How can a nanobody's loops cover a surface of helices and loops where greasy side chains and aromatic rings lie right beside charged groups? Burying the former tends to be favorable, while burying the latter costs hydration that a well-placed partner must repay. The target here is a phage-associated protein from Sphingobacterium, or possibly one domain of it.

Target sequence: MKFDIFEYFIFKSLIHLQTNGKDNDLSILKCVKLCFFFSTVEDEEGDSLLETFNDIYAMPLGHVEASIYSAMKNDNYRFFSFDRVKTSLKVDRLSFDNFDQEIKIIVDRKFQILLTKNPNLLFMSAYDLVELSHQWFSWRYFYSEAKKNSLLKMKIPTEVVKTENKIYLF

Starting nanobody: QVQLQESGGGLVQAGGSLRLSCAASGYIYIIYEMGWYRQAPGKEREFVAAIYRGGGTDYADSVKGRFTISRDNAKNTVYLQMNSLKPEDTAVYYCAAVLLGDIDTLYWGQGTQVTVSS

Folding the sequences together gives this model.
Amino acid sequence: MKFDIFEYFIFKSLIHLQTNGKDNDLSILKCVKLCFFFSTVEDEEGDSLLETFNDIYAMPLGHVEASIYSAMKNDNYRFFSFDRVKTSLKVDRLSFDNFDQEIKIIVDRKFQILLTKNPNLLFMSAYDLVELSHQWFSWRYFYSEAKKNSLLKMKIPTEVVKTENKIYLF
Amino acid sequence: QVQLQESGGGLVQAGGSLRLSCAASGYIYIIYEMGWYRQAPGKEREFVAAIYRGGGTDYADSVKGRFTISRDNAKNTVYLQMNSLKPEDTAVYYCAAVLLGDIDTLYWGQGTQVTVSS
């Protein structure tokens, strides 16, 4: 569920870039940042994807969903591979015809909400997305706590991310 | 790959000062954060200070007010000014860096010895 939701979100993101005449700059870092913001948006019922994307750490470059990131490093996605520069296809032809329709509905809905929050989010550089993530209480507090304990990272309780003020633009 | 070279360590009496330097070279990505850690004999490595690309800084409580981290962007060099040194500051000091392209990697220098005698 989590990994299929993420991979379909990446597909939607690539199409959005292409449709708007933008180059594919979906590096590992940019994908990880976008995953965080995508996971936090709330639908009309107030539901986010944070119960699904619940393995979030405060790290030097912002919020990181650890299981999503680990699967990127291990090349464990069905359709895409990720490097420091961009996202690439692993398959000759991309098809979601047999993809779970529930996942498509969830992602399409949340993706539209994300774009409503910031129409330019997917066009921001990885650096700007890192700086935006650094404005969140969840990152500021827990990264500071990590430093105080001489740690590189600290897990952020899901409830903190669910209840904090959400920031999608500067 | 990024290379970090520390310098400026040595022997100093309590109450004295030292300035450590760390020069970064060989990298192809933006350095997002640079900092200092230290390790005393028989102890775990601990955070000392960091400076971020935007100019913000963080310090461990044990050094706050005595140590100042700064950066010379033209030279890709970070400095640690250590004032009012105490015997407890005796340690090997390591430079560390975070690169914008590397999410979970902290790059380390070889370390420089600082010894504070009473």

All structures and outcomes here are computed, so statements about binding are predictions, never measurements. Numbering runs sequentially along each chain, without an antibody scheme, and every mutation is in the binder.

Round 1. What does Y32Q do in CDR1?

Prediction: The modelled interaction gets weaker. The binder's Tyr32 lies against the target's Leu61, Tyr127, Val130, Glu131 and His134, hydrogen bonding to the last two. Glutamine keeps only the Leu61 contact and the Glu131 bond, suggesting that a slim amide cannot replace the broad ring.

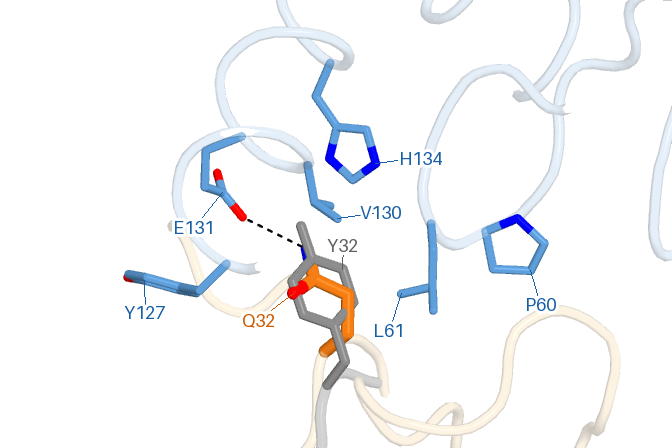
Y32Q near the target's Leu61, Tyr127 and Glu131, with the old side chain gray, the new one orange and target residues blue. Only one of the repeated predictions is pictured each time, with dashes for its possible hydrogen bonds; the text follows the consensus of the predictions, so the two can differ.

Round 2. How do D102Y and I103F fare in CDR3?

Prediction: The pair ranks far worse. The binder's Asp102 forms a salt bridge with the target's Arg84, while Ile103 nestles among the target's Ile28, Leu29, Val32, Met59, Val64 and Tyr69. The variant cannot be placed reliably, so lost charge and crowding remain only possible causes.

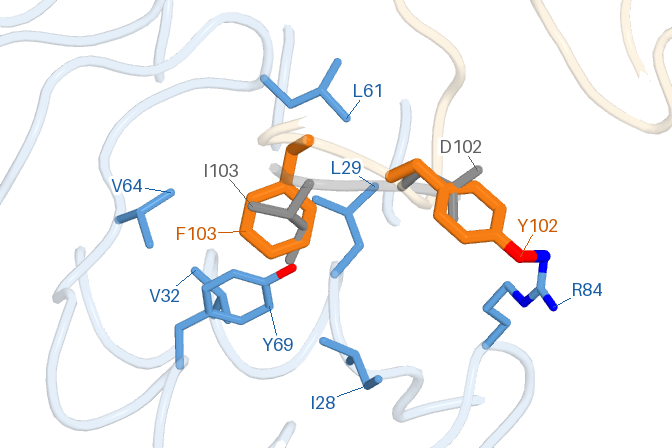
D102Y and I103F with the target's Leu29, Val64, Tyr69 and Arg84.

Round 3. What follows from Y29H and Y32K in CDR1?

Prediction: This variant is predicted to bind much more weakly. Histidine loses Tyr29's contact with the target's Arg84. Lys32 pairs with the target's Glu131 and still touches Leu61 and Tyr127, but gives up Val130 and His134. The salt bridge apparently cannot offset the combined losses.

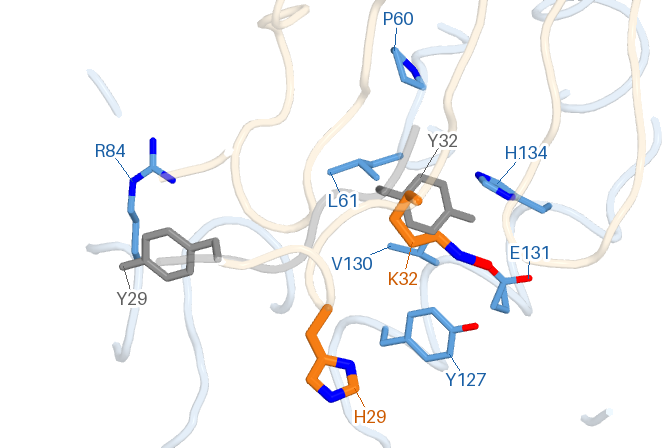
Y29H and Y32K with the target's Arg84, Tyr127 and Glu131.

Round 4. What happens with D104Y in CDR3?

Prediction: It comes out ahead and is carried forward. Aspartate bonds to the target's Tyr69 and pairs with Lys73; tyrosine instead rests on Pro60, Leu61 and Leu152, where nonpolar burial may repay those losses. Elsewhere, the binder's Asp58 gains a hydrogen bond to the target's Ser144 and Ile30 meets Tyr127, while Tyr32 loses its hydrogen bonds.

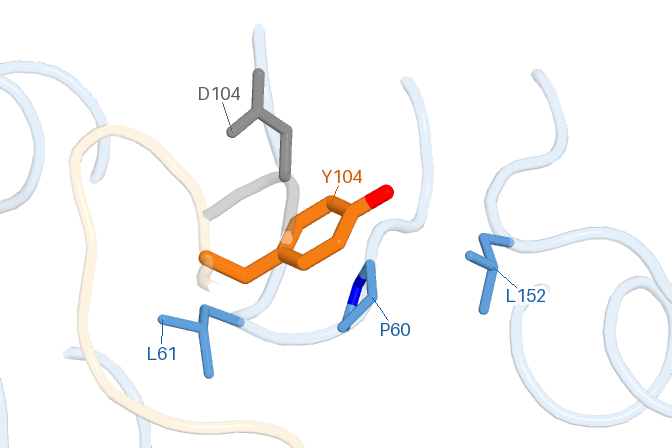
D104Y by the target's Pro60, Leu61 and Leu152, with the old binder laid onto the new pose.

Round 5. What is the effect of D58V in CDR2?

Prediction: The design ranks far worse. Valine cannot make the side-chain hydrogen bond that Asp58 offers the target's Ser144. That may matter, though the model gives no dependable arrangement to inspect.

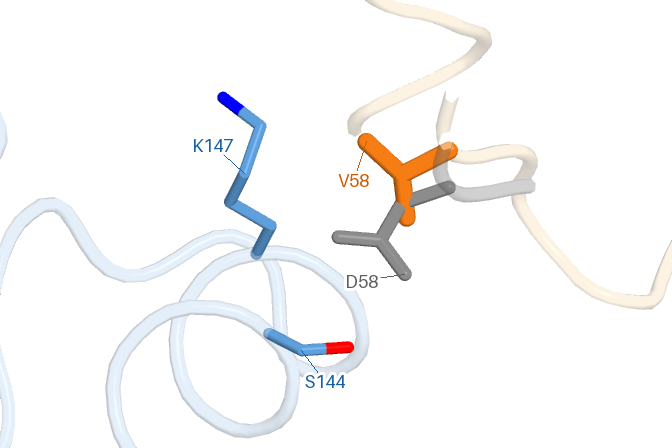
D58V beside the target's Ser144 and Lys147.

Round 6. How does CDR3 respond to G101Y and L106R?

Prediction: The modelled interaction weakens. Both original residues only graze the target. Tyr101 reaches the target's Ser27, Leu29 and Ala126, and Arg106 bonds to Tyr143. However, the binder shifts and its Glu33 loses links to the target's Tyr143 and Lys147, perhaps outweighing the gains.

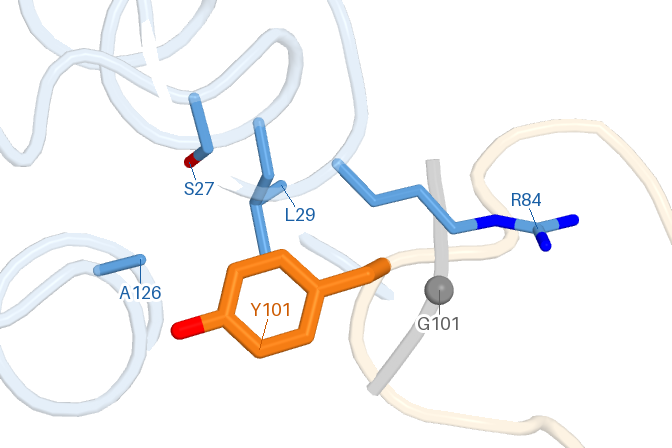
G101Y with the target's Ser27, Leu29, Arg84 and Ala126.

Round 7. Where do L100F and D102E in CDR3 lead?

Prediction: The variant is predicted to bind more tightly and becomes the best design so far, retaining Tyr104. Leu100 makes only glancing contact, whereas phenylalanine settles against the target's Leu29, Ala126 and Tyr127. Glu102 trades aspartate's salt bridges with the target's Lys73 and Arg84 for a Tyr69 hydrogen bond and contact with Ile28. Better nonpolar filling is plausible, but neither mutation is tested alone.

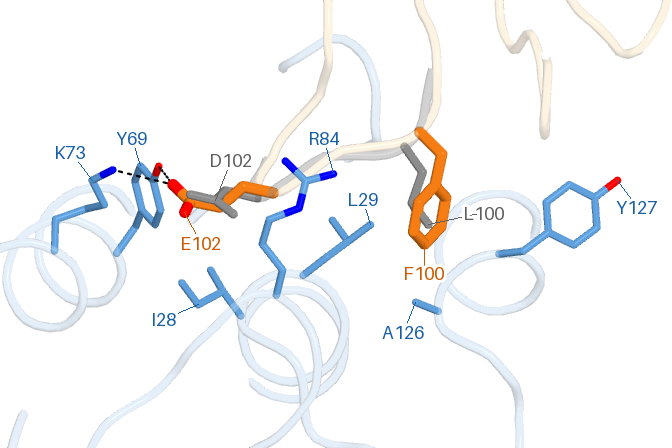
L100F and D102E among the target's Leu29, Tyr69, Arg84 and Tyr127.

Round 8. What does L106R do by itself?

Prediction: It falls far behind the best design so far. Leucine skims the target's Leu152; arginine lies against it and bonds to Tyr143. Meanwhile, the binder's Glu33 and Tyr37 lose their links to the target's Lys147. In this setting, the added positive charge may disturb that network, even though Tyr32 regains its hydrogen bonds.

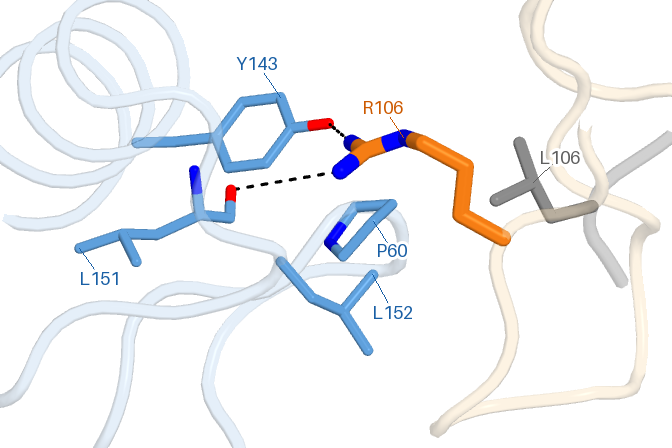
L106R near the target's Tyr143, Leu151 and Leu152.

Round 9. What comes of I30Y, D58R and V98Y, one in each CDR?

Prediction: The trio ranks far worse, with no trustworthy binding geometry. The original residues touch the target's Tyr127, Ser144 and Pro60, respectively. All the replacements are larger, and Arg58 reverses a charge near the target's Lys147, but their effects cannot be separated.

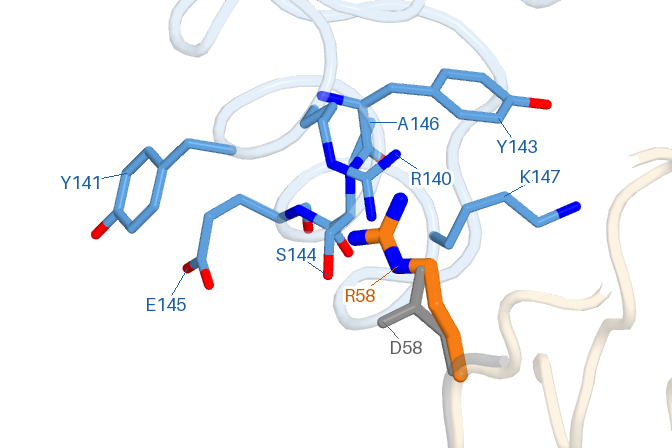
D58R near the target's Ser144 and Lys147, with the variant laid onto the earlier design's pose.

Round 10. What about Y52F, which removes a hydroxyl in CDR2?

Prediction: The design is predicted to bind more weakly. Phenylalanine keeps tyrosine's contact with the target's Tyr143 and adds Trp139, while the binder's framework residue Phe47 stops packing against the target's Ser150. These small changes do not clearly explain the result.

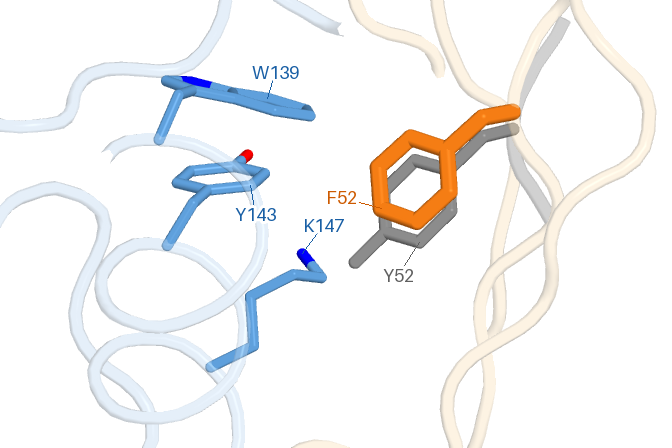
Y52F with the target's Trp139, Tyr143 and Lys147.

Round 11. How does G101Y behave alone?

Prediction: The modelled interaction gets much weaker. Glycine hardly meets the target, whereas tyrosine touches and hydrogen bonds to its Arg84. The binder's Tyr104 loses contact with the target's Met59. The loop may need glycine's small size or backbone freedom, which would also fit round 6.

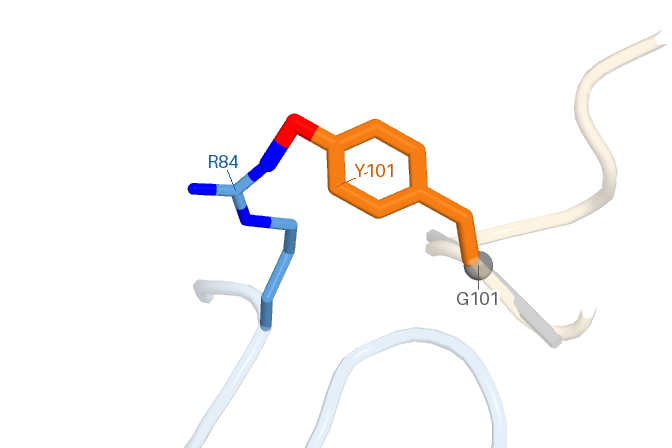
G101Y beside the target's Arg84.

Round 12. What results from I30F in CDR1 with L106M in CDR3?

Prediction: The pair comes out far behind. Phe30 touches the target's Tyr127 as isoleucine does, and Met106 makes fuller contact with Leu152 than leucine. The contacts leave this drop unexplained.

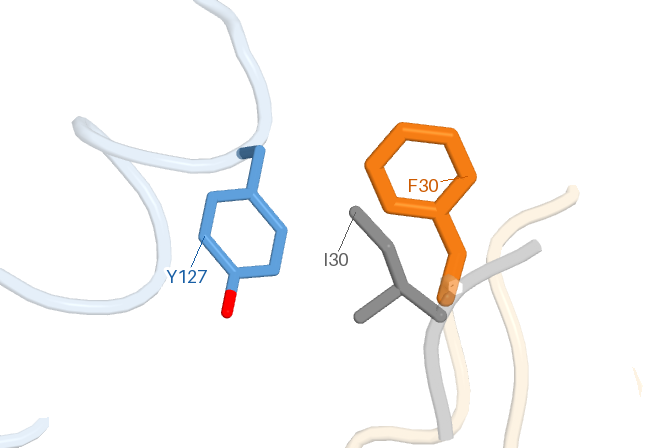
I30F next to the target's Tyr127.

Round 13. How do Y32W, R53I and F100I fare together?

Prediction: They rank far worse, and the model cannot place the variant with confidence. The binder's Tyr32 and Phe100 both rest on the target's Tyr127, while Arg53 in CDR2 just brushes Glu131. Enlarging one ring and removing the other may spoil that shared fit.

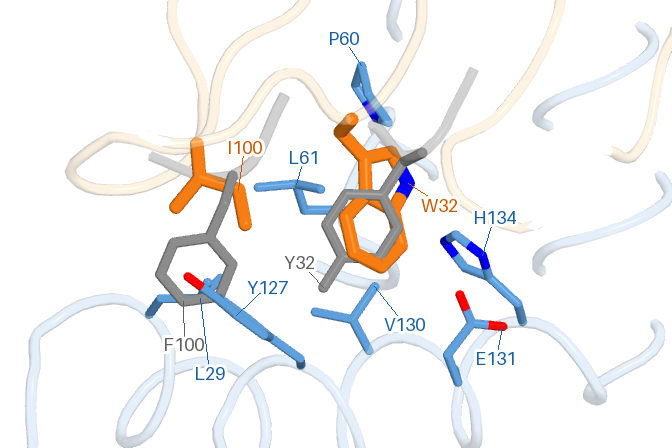
Y32W and F100I around the target's Leu29, Leu61 and Tyr127.

Round 14. What does I30R do in CDR1?

Prediction: Binding is predicted to be weaker. Isoleucine sits against the target's Tyr127, which arginine scarcely reaches. Nonpolar contact seems to be exchanged for an unpartnered charge, though round 12 cautions that touching this ring does not guarantee a good ranking.

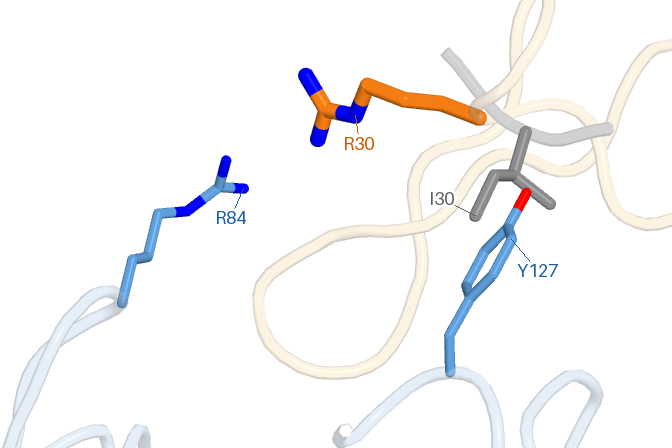
I30R with the target's Arg84 and Tyr127.

Round 15. What happens when E33D shortens an acid in CDR1?

Prediction: The design ranks far worse, and its placement becomes uncertain. Glu33 hydrogen bonds to the target's Tyr143 and forms a salt bridge with Lys147. Aspartate keeps the charge but is one carbon shorter, suggesting that reach matters.

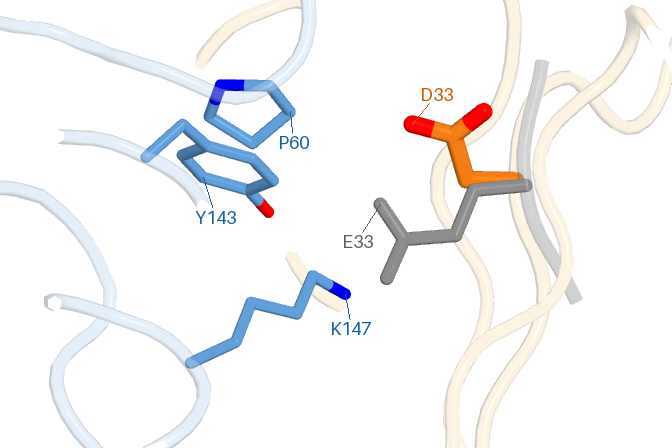
E33D near the target's Tyr143 and Lys147.

Round 16. What follows from R53V, F100D and I103V?

Prediction: The modelled interaction is much weaker. Val53 gains contact with the target's Tyr127. Asp100, however, abandons phenylalanine's contacts with the target's Leu29, Ala126 and Tyr127, making a backbone hydrogen bond with Arg84 instead. Val103 keeps the target's Met59 and Tyr69 but loses Val64. Reduced nonpolar burial is a likely cause.

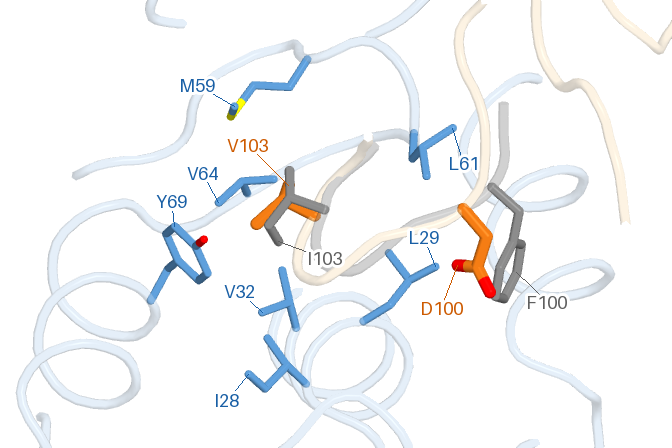
F100D and I103V with the target's Leu29, Met59, Val64 and Tyr69.

Round 17. How do E33Q in CDR1 and L99V in CDR3 fare?

Prediction: They fall far behind, without a reliable model of the complex. Leu99 only brushes the target's Leu61. Glutamine preserves Glu33's length but cannot form its salt bridge with the target's Lys147. Charge may therefore matter alongside reach, although L99V could contribute.

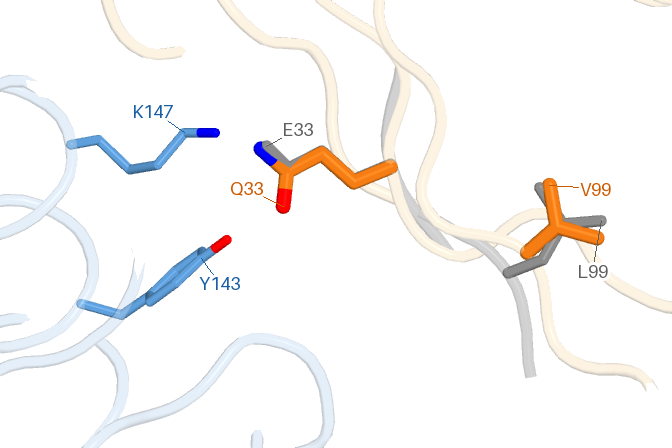
E33Q and L99V with the target's Tyr143 and Lys147, the variant laid onto the earlier design's pose.

Round 18. What does combining Y52F, Y104D and L106R do?

Prediction: The combination is predicted to bind more tightly and is kept. Phe52 adds contact with the target's Trp139. Asp104 gives up tyrosine's packing on the target's Met59, Pro60, Leu61 and Leu152, recovering the Tyr69 bond and Lys73 salt bridge. Arg106 rests on the target's Leu152 and bonds to Tyr143 and the backbone of Leu151. The binder's Tyr32 regains its hydrogen bonds, and Glu33 keeps its salt bridge.

Y52F and L106R each rank worse alone, so context matters. Removing Tyr104 may free room around the target's Leu152 for arginine, but no variant isolates that explanation.

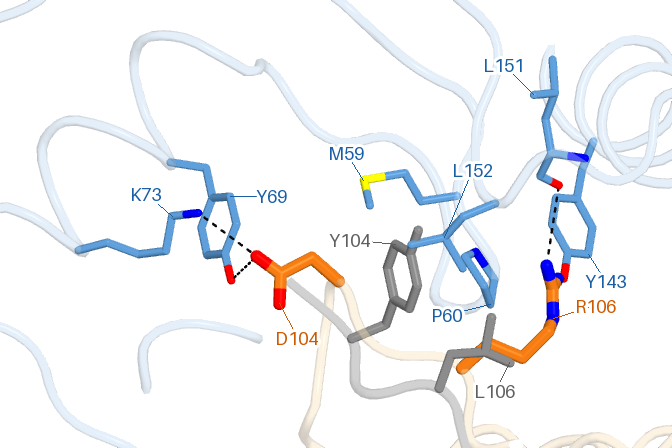
Y104D and L106R with the target's Tyr69, Lys73, Tyr143 and Leu152, the old binder laid onto the new pose.

The round 18 design is the overall best. It ranks far better than the start and has a confidently predicted interface. It carries Y52F, L100F, D102E and L106R, with position 104 back to aspartate.

Final nanobody: QVQLQESGGGLVQAGGSLRLSCAASGYIYIIYEMGWYRQAPGKEREFVAAIFRGGGTDYADSVKGRFTISRDNAKNTVYLQMNSLKPEDTAVYYCAAVLFGEIDTRYWGQGTQVTVSS

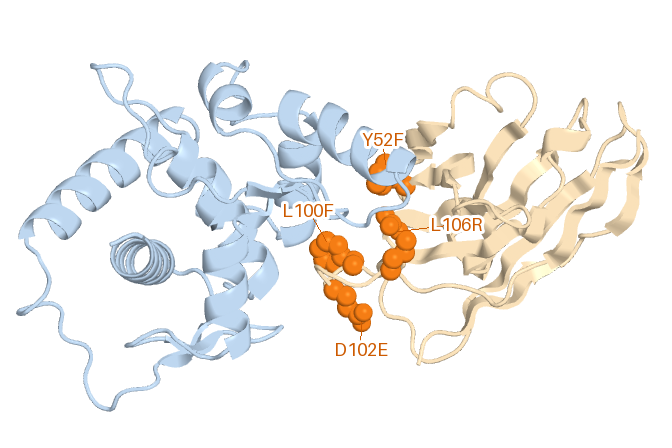
The whole final complex, with the target pale blue, the binder pale orange and side chains that differ from the start as orange spheres.

For this target, the predictions favor nonpolar packing bordered by precisely placed charges. On the binder, they favor Tyr32 spanning the target's Leu61 and the helical surface from Tyr127 to His134, Phe100 against Leu29, Ala126 and Tyr127, and Ile103 against Leu29, Met59 and Tyr69. The last two preferences rest on combined mutations.

The binder's acids Glu33 and Asp58 both pair with the target's Lys147 in the final model, and position 33 appears to need glutamate's full length. Phe52 on the target's Trp139 and Tyr143, Asp104 at Lys73, and Arg106 by Tyr143 and Leu152 are favored as a set.

The predictions argue against replacing the binder's Tyr32, shortening or neutralizing Glu33, removing the acid at 58, putting arginine at 30 or tyrosine at 101, and adding Arg106 while Tyr104 remains.